# Editing a minibinder against an ArsC family regulator

The target was an ArsC family transcriptional regulator from Gammaproteobacteria.

Target sequence: MLTVYGIANCDTIKKTKKWLESNSIDFTFHDYKKLGCDAALAAQFVNQFPPDKLINKRGTTWRKLSEEEQQNLDPKSALALIQRETSIIKRPIIHSGDQWLIGYDEGALARLNNP

Starting binder sequence: SELDKGLSPGQKKQRRKRERAYLKKNAKRFIAEAQAKIAANEAILKAGEGKKSFTSYTRWRTEVKILMAEVRIEQLRKL

Predicted starting complex, target first:
């Protein structure tokens, strides 16, 4: 089963869903606004993705963090941050079996469905 | 999940109940294993302090292993 994680009103999420539907790929959508990102899920993200891939450092959520928090980001603080501020998580995250993807990439999506 | 494929709602509930019981029965052992992993990786962090070969990526990965073990302990204690 393929799960797409994100926010429903995000253009990249809409594009991801449209690509999957066009290719007749069933998926579940995990909407952070409805379901949040609990500690177990956040830990999986931190385990799978380094901070440069996981954290959106170009948005207002990142800019509101203190300089100390920005400079001292480690796995534990990243875990707490993405649970507290799900908008900071780069979108989409896609999970299928043992494979994890981040960002919209049609080639990677195609390989995930045809390993 | 793939484990739930082809199962009725009642069969899925029974499988999850069995899984929870297995985890609860073995929780003390699993917690001890996770605590040992934390101690081992904390030793790795200490040994790596100030060494050029201990990169920021290696430190990140070591800290992630500690974090994952801590999360596992927390979840096992809730069973």
């Amino acid at each position: 089963m393929l799960t797409v994680y994100g926010i429903a009103n995000c253009d990249t999420i809409k594009k991801t869903k449209k690509w999957l539907e066009s290719n007749s790929i069933d998926f579940t959508f995990h909407d952070y606004k409805k379901l949040g990102c609990d500690a177990a899920l956040a830990a999986q993200f931190v385990n799978q993705f380094p901070p440069d891939k996981l954290i959106n450092k170009r948005g207002t959520t990142w800019r509101k963090l203190s300089e100390e928090e920005q400079q001292n980001l480690d796995p534990k603080s990243a875990l707490a941050l993405i649970q507290r501020e799900t908008s900071i998580i780069k979108r989409p995250i896609i999970h299928s079996g043992d494979q994890w993807l981040i960002g919209y990439d049609e080639g990677a999506l195609a390989r995930l469905n045809n390993p | 999940s793939e484990l739930d494929k082809g199962l009725s709602p009642g069969q899925k509930k029974q499988r999850r109940k069995r899984e929870r019981a297995y985890l609860k029965k073995n929780a003390k052992r699993f917690i001890a294993e996770a605590q040992a992993k934390i101690a081992a990786n904390e030793a790795i962090l200490k040994a790596g302090e100030g060494k050029k070969s201990f990169t920021s990526y290696t430190r990140w990965r070591t800290e992630v292993k500690i974090l994952m073990a801590e999360v596992r302990i927390e979840q096992l204690r809730k069973l």

Every structure and outcome here was computed by a prediction model, not measured in an assay.

## The helix face at target N47 and P75

The first variant put A36R+W60R+V64Q into the binder, and the model said it greatly weakened the interface. In the starting design, W60 on the binder's second helix lay against target P51, D74 and P75, while V64, a turn along, touched target N47 and P75. Binder A36, on the first helix, had no stable contact. The variant could not be placed reliably on the target. Trading two nonpolar side chains for polar ones beside proline rings was a plausible cause, though the edits were not separated.

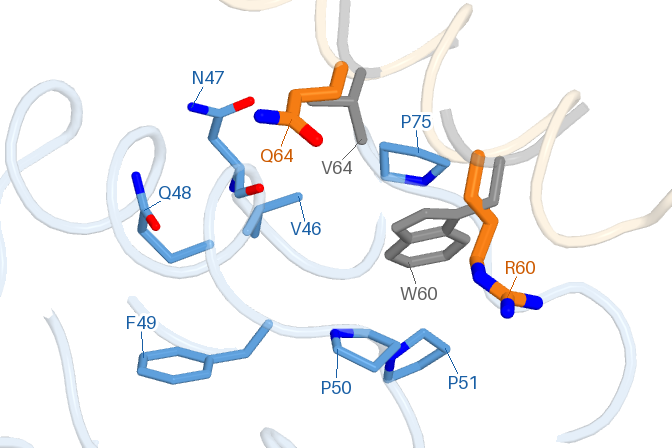
W60R and V64Q, overlaid on the earlier design's pose near target N47, P51 and P75, with old side chains in gray, new ones in orange and target residues in blue. In every panel, a dashed line is a polar contact in that particular model; a bond that most other predictions lack is treated as absent in the text.

R61L+V64Y, also made from the starting design, was likely a major setback. Binder R61 had hydrogen-bonded to both the backbone and the side chain of target N47, which a leucine side chain cannot do. Tyrosine also needed much more room than the valine lying against target N47 and P75. Either could explain why no dependable binding geometry emerged.

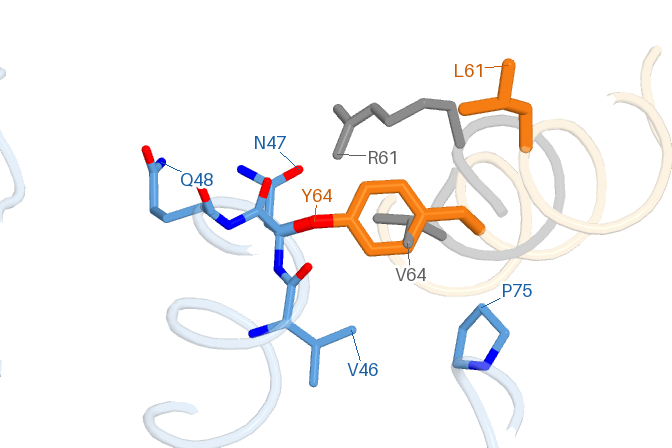
R61L and V64Y beside target V46, N47, Q48 and P75.

For E63Q, the predicted verdict was stabilizing for binding. Binder position 63 rested on target P75 before and after, so the contacts did not explain the gain. Glutamine keeps the shape of glutamate without its charge, which may have suited a spot near the target's acidic D74. This variant became the current lead.

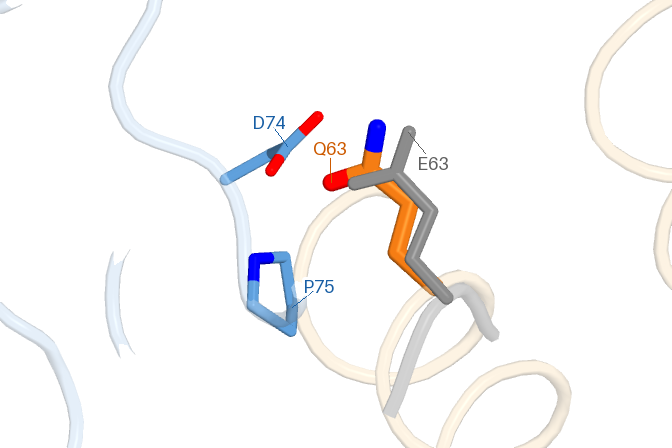
E63Q next to target D74 and P75.

Next to the current lead, W60D+Q63Y+L67D was predicted to bind far worse. All three binder positions had touched target P75, with L67 also reaching target K76 and L79, and the variant had no convincing placement. Aspartate is short, charged and costly to bury, so putting it at two hydrophobic contacts probably hurt. The tyrosine's share was unknown.

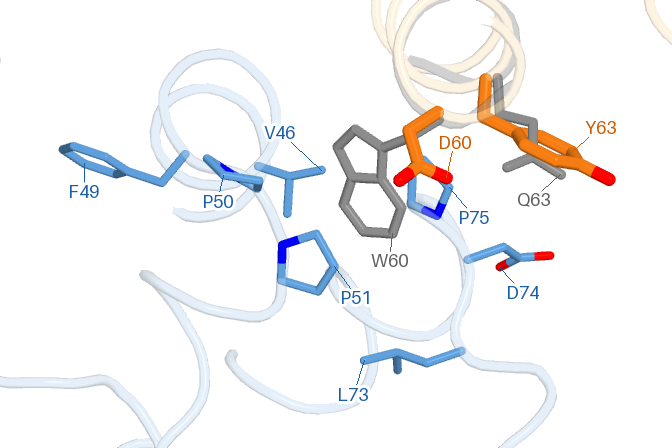
W60D and Q63Y, overlaid on the earlier design's pose near target P50, P51, D74 and P75.

The model said W60H+R61V+M68N sharply weakened the interface. Binder H60 touched target P50 and hydrogen-bonded to the backbone of target V46, replacing the tryptophan's broader packing. Binder V61 lost the arginine's bond to the target N47 backbone. Where binder M68 had packed against target A43 and N47, asparagine made a hydrogen bond to N47, and binder E70 gained a salt bridge to target K76. The new polar contacts apparently did not repay the losses, perhaps because polar groups must give up bonds to water before they can pair.

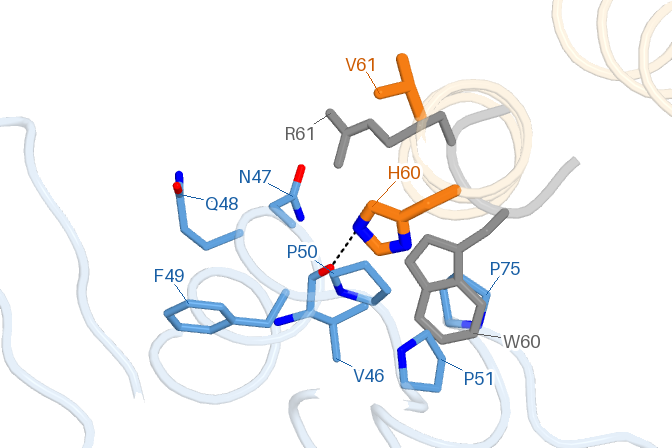
W60H and R61V with target V46, N47, P50, P51 and P75.

R61G+M68Y was likely a large step backward. It removed the side chain that bonded to the target N47 backbone and put a rigid ring where methionine had met target A43 and N47. Glycine also tends to destabilize helices. The model found no trustworthy arrangement for the pair, so these explanations remained inferences.

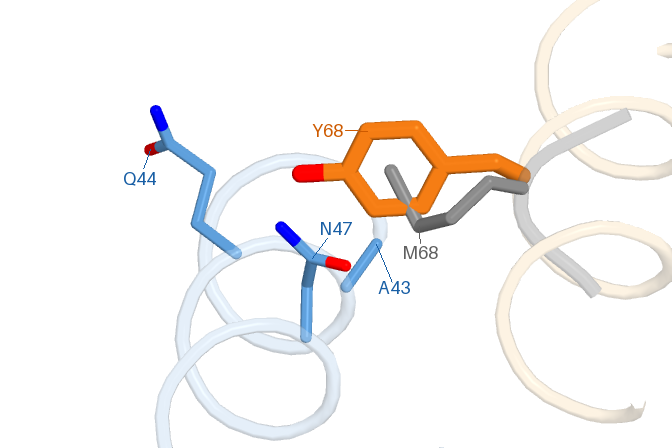
M68Y facing target A43, Q44 and N47.

## The first helix and the patch around binder W60

On A34L, the computed verdict was roughly neutral for binding. This position on the binder's first helix made no lasting contact with the target as either alanine or leucine, so the extra hydrophobic surface presumably had nothing to add. The current lead still carried only E63Q.

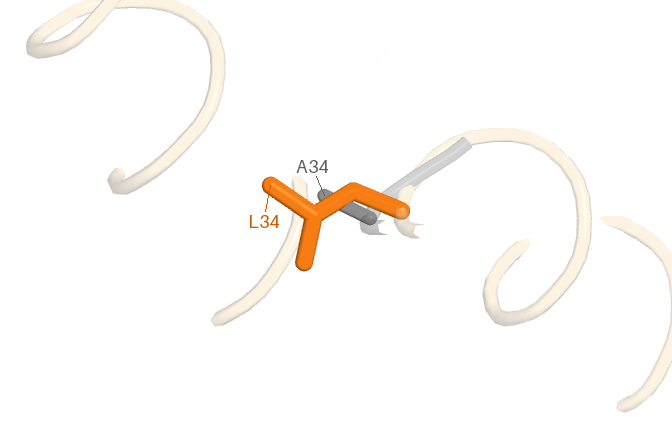
A34L on the binder, with no target residue near enough to be drawn.

Compared with the current lead, W60Y+Q63S+V64F was expected to bind worse. The new rings found plenty to touch: binder Y60 lay against target V46, F49, P50, P51 and P75 and hydrogen-bonded to the V46 backbone, while binder F64 reached target A43, V46, N47, P75 and L79. But the binder shifted. Although its Y57 gained hydrogen bonds to target Q48, S63 lost target P75, R61 lost the target N47 backbone, L67 left target L79 and M68 left target A43. Extra bulk in the middle of the helix may have improved local packing at the expense of its neighbors.

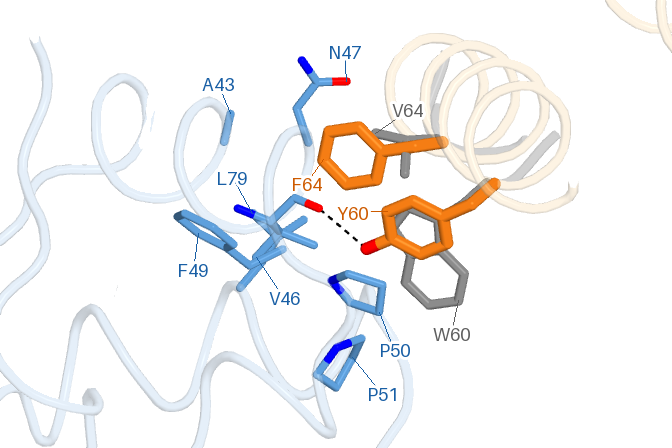
W60Y and V64F near target A43, V46, N47, P50 and L79, with the old binder overlaid on the new pose.

According to the model, W60R+T62I severely weakened the interface. No reliable complex came out of it. Binder T62 had made no regular contact with the target, so suspicion fell mainly on losing the tryptophan against target P51, D74 and P75. Aromatic faces pack well on proline rings, and a flexible, charged arginine is a doubtful substitute, although an effect of T62I could not be excluded.

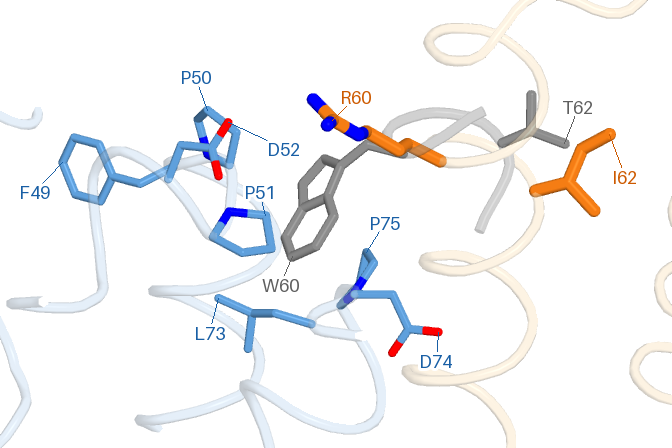
W60R and T62I with target P50, P51, D74 and P75.

## The surface around target A43 and L79

M68R was likely a serious setback. Arginine still touched target N47 but lost the methionine's contact with target A43. Binder R61 also lost its bond to the target N47 backbone, while binder W60 picked up target P50. This single edit suggested that the small nonpolar surface of target A43 was a poor partner for a long, charged side chain.

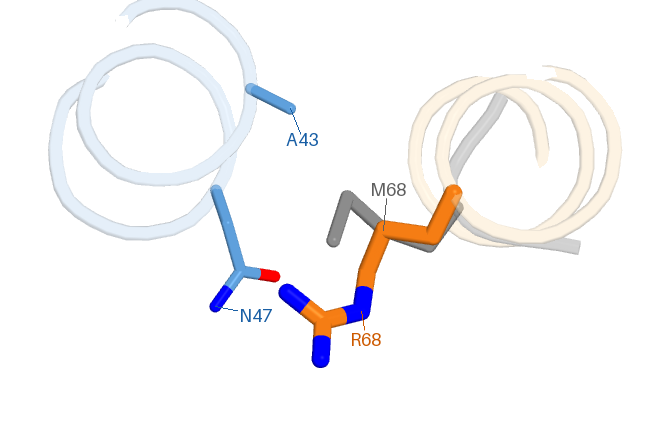
M68R opposite target A43 and N47.

The prediction for S8T+A34L+M68L was stabilizing for binding. Binder L68 kept the contacts with target A43 and N47, R61 added a hydrogen bond to the target N47 side chain, and L67 reached target V46. Neither binder position 8, in a loop, nor position 34 engaged the target, and A34L alone had been about neutral. That made M68L the likeliest contributor, perhaps because leucine offers similar hydrophobic packing with less flexibility, but it was not tested alone. All three edits were carried into the current lead.

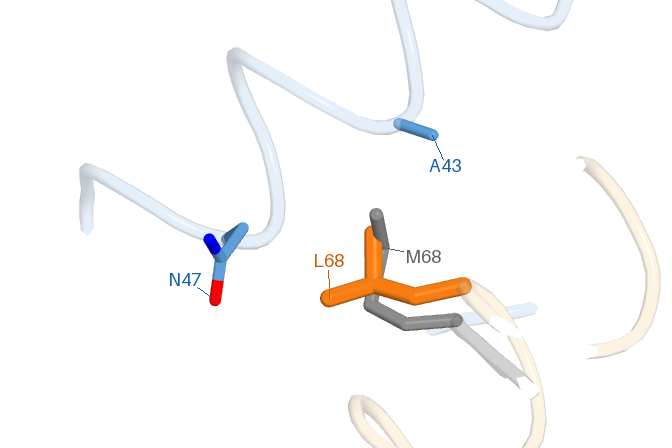
M68L opposite target A43 and N47.

Against that lead, T55S+L67V was predicted to bind better. Binder V67 kept the leucine's contacts with target P75, K76 and L79 but not V46, and binder W60 gained target P50. Binder position 55, in a loop, had no consistent contact either way. The smaller valine may have let the helix settle more comfortably, though the loop edit could also have contributed. Both edits joined the current lead.

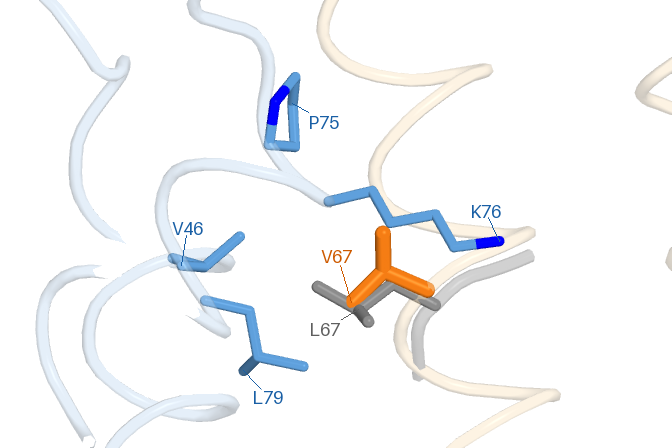
L67V among target V46, P75, K76 and L79.

The model said L68Y weakened the interface. Tyrosine kept target A43 and N47 and even added Q44, yet binder W60 lost target P50 and binder R61 lost its bond to the target N47 side chain. The larger ring seemed to gain a local contact while disturbing the fit farther along the helix.

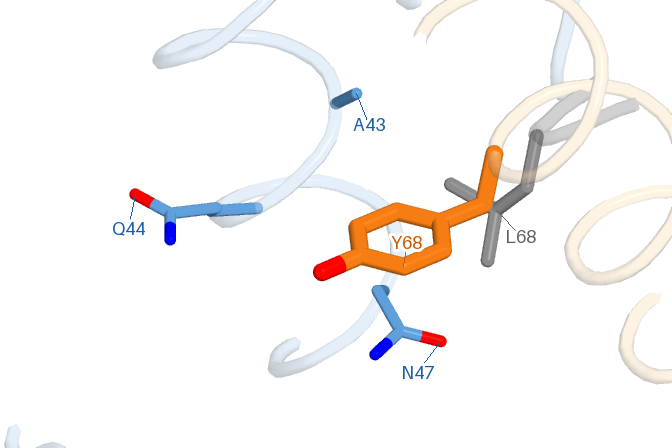
L68Y facing target A43, Q44 and N47.

## The flanking binder positions 63, 70 and 71

Q63V was likely a big setback. Valine still touched target P75, but binder W60, V67 and V71 lost their contacts with target P50, P75 and A43, respectively. Being uncharged was evidently not enough at position 63. A short side chain that branches next to the backbone, and favors helices less than glutamine does, may have altered how the whole face sat.

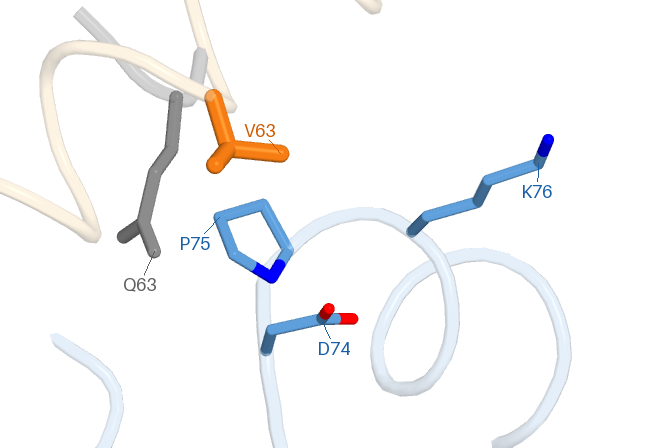
Q63V next to target D74, P75 and K76.

For E70K, the modelled verdict was strongly destabilizing for binding. In the current lead, binder E70 formed a salt bridge with target K76, whereas lysine made no persistent contact with the target. Reversing the charge removed that attraction and probably added repulsion between the two lysines.

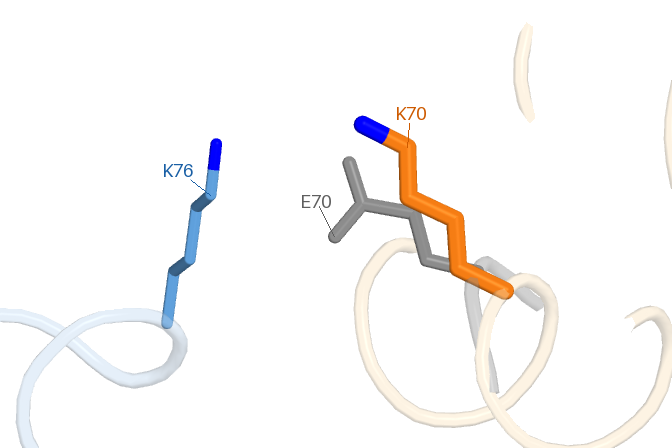
E70K with target K76.

Relative to the current lead, V71E was predicted to bind much worse. Binder V71 had sat against target A43, while glutamate only grazed target L79. Binder R61 lost its hydrogen bonds to target N47, and new contacts from binder Y57 to target P50 and binder W60 to target A78 did not compensate. A carboxylate probably fitted this nonpolar patch badly enough to unsettle the rest of the helix.

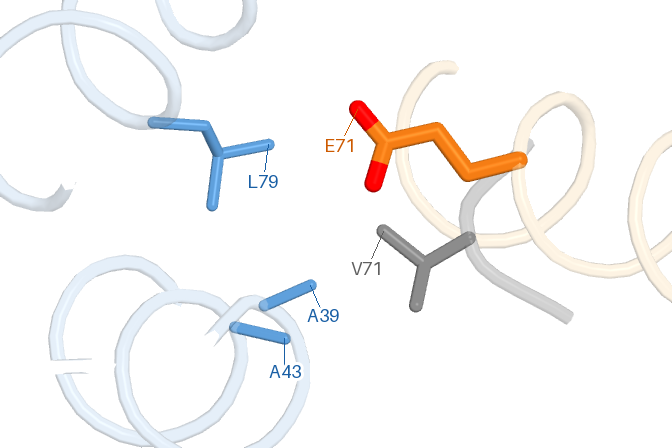
V71E near target A39, A43 and L79.

## The interface as a whole

The best design was the lead that emerged from T55S+L67V. It carried S8T+A34L+T55S+E63Q+L67V+M68L, had a confidently modelled interface, and was predicted to bind far better than the starting design.

Final binder sequence: SELDKGLTPGQKKQRRKRERAYLKKNAKRFIAELQAKIAANEAILKAGEGKKSFSSYTRWRTQVKIVLAEVRIEQLRKL

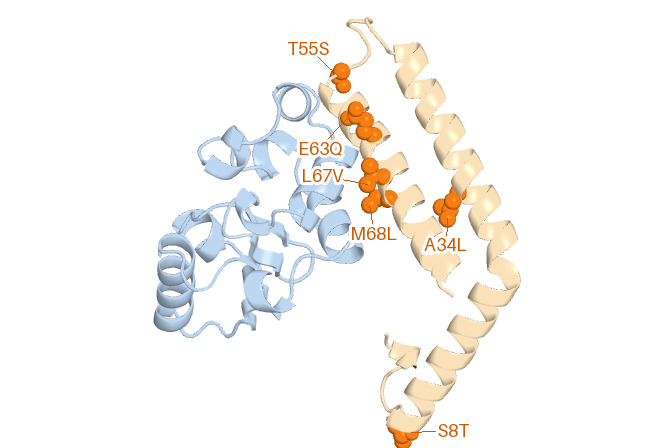
The final complex, with the target in pale blue, the binder in pale orange and side chains that differ from the start as orange spheres.

The predictions favored one helical face with compact hydrophobic side chains along its middle. In the final model, binder V64 met target V46, N47 and P75, and binder V67 met target P75, K76 and L79. Binder L68 covered target A43 and N47, with binder V71 also on A43. The large ring sat at one end, where binder W60 now lay against target Q48, F49 and P50.

Around that strip, the predictions favored specific polar residues on the binder: arginine at 61 to hydrogen-bond with target N47, glutamine over glutamate or valine at 63 beside target P75, and glutamate at 70 to pair with target K76. Every variant that replaced binder W60, R61 or V64 fared worse, but none of these was edited alone, so their individual weights were less certain.

The things to avoid, on these predictions, were charges in the hydrophobic strip, a positive residue opposite target K76, and aromatic rings at binder positions 64 or 68. Extra local contacts did not pay in the modelled variants where they came with the loss of a hydrogen bond from binder R61 to target N47.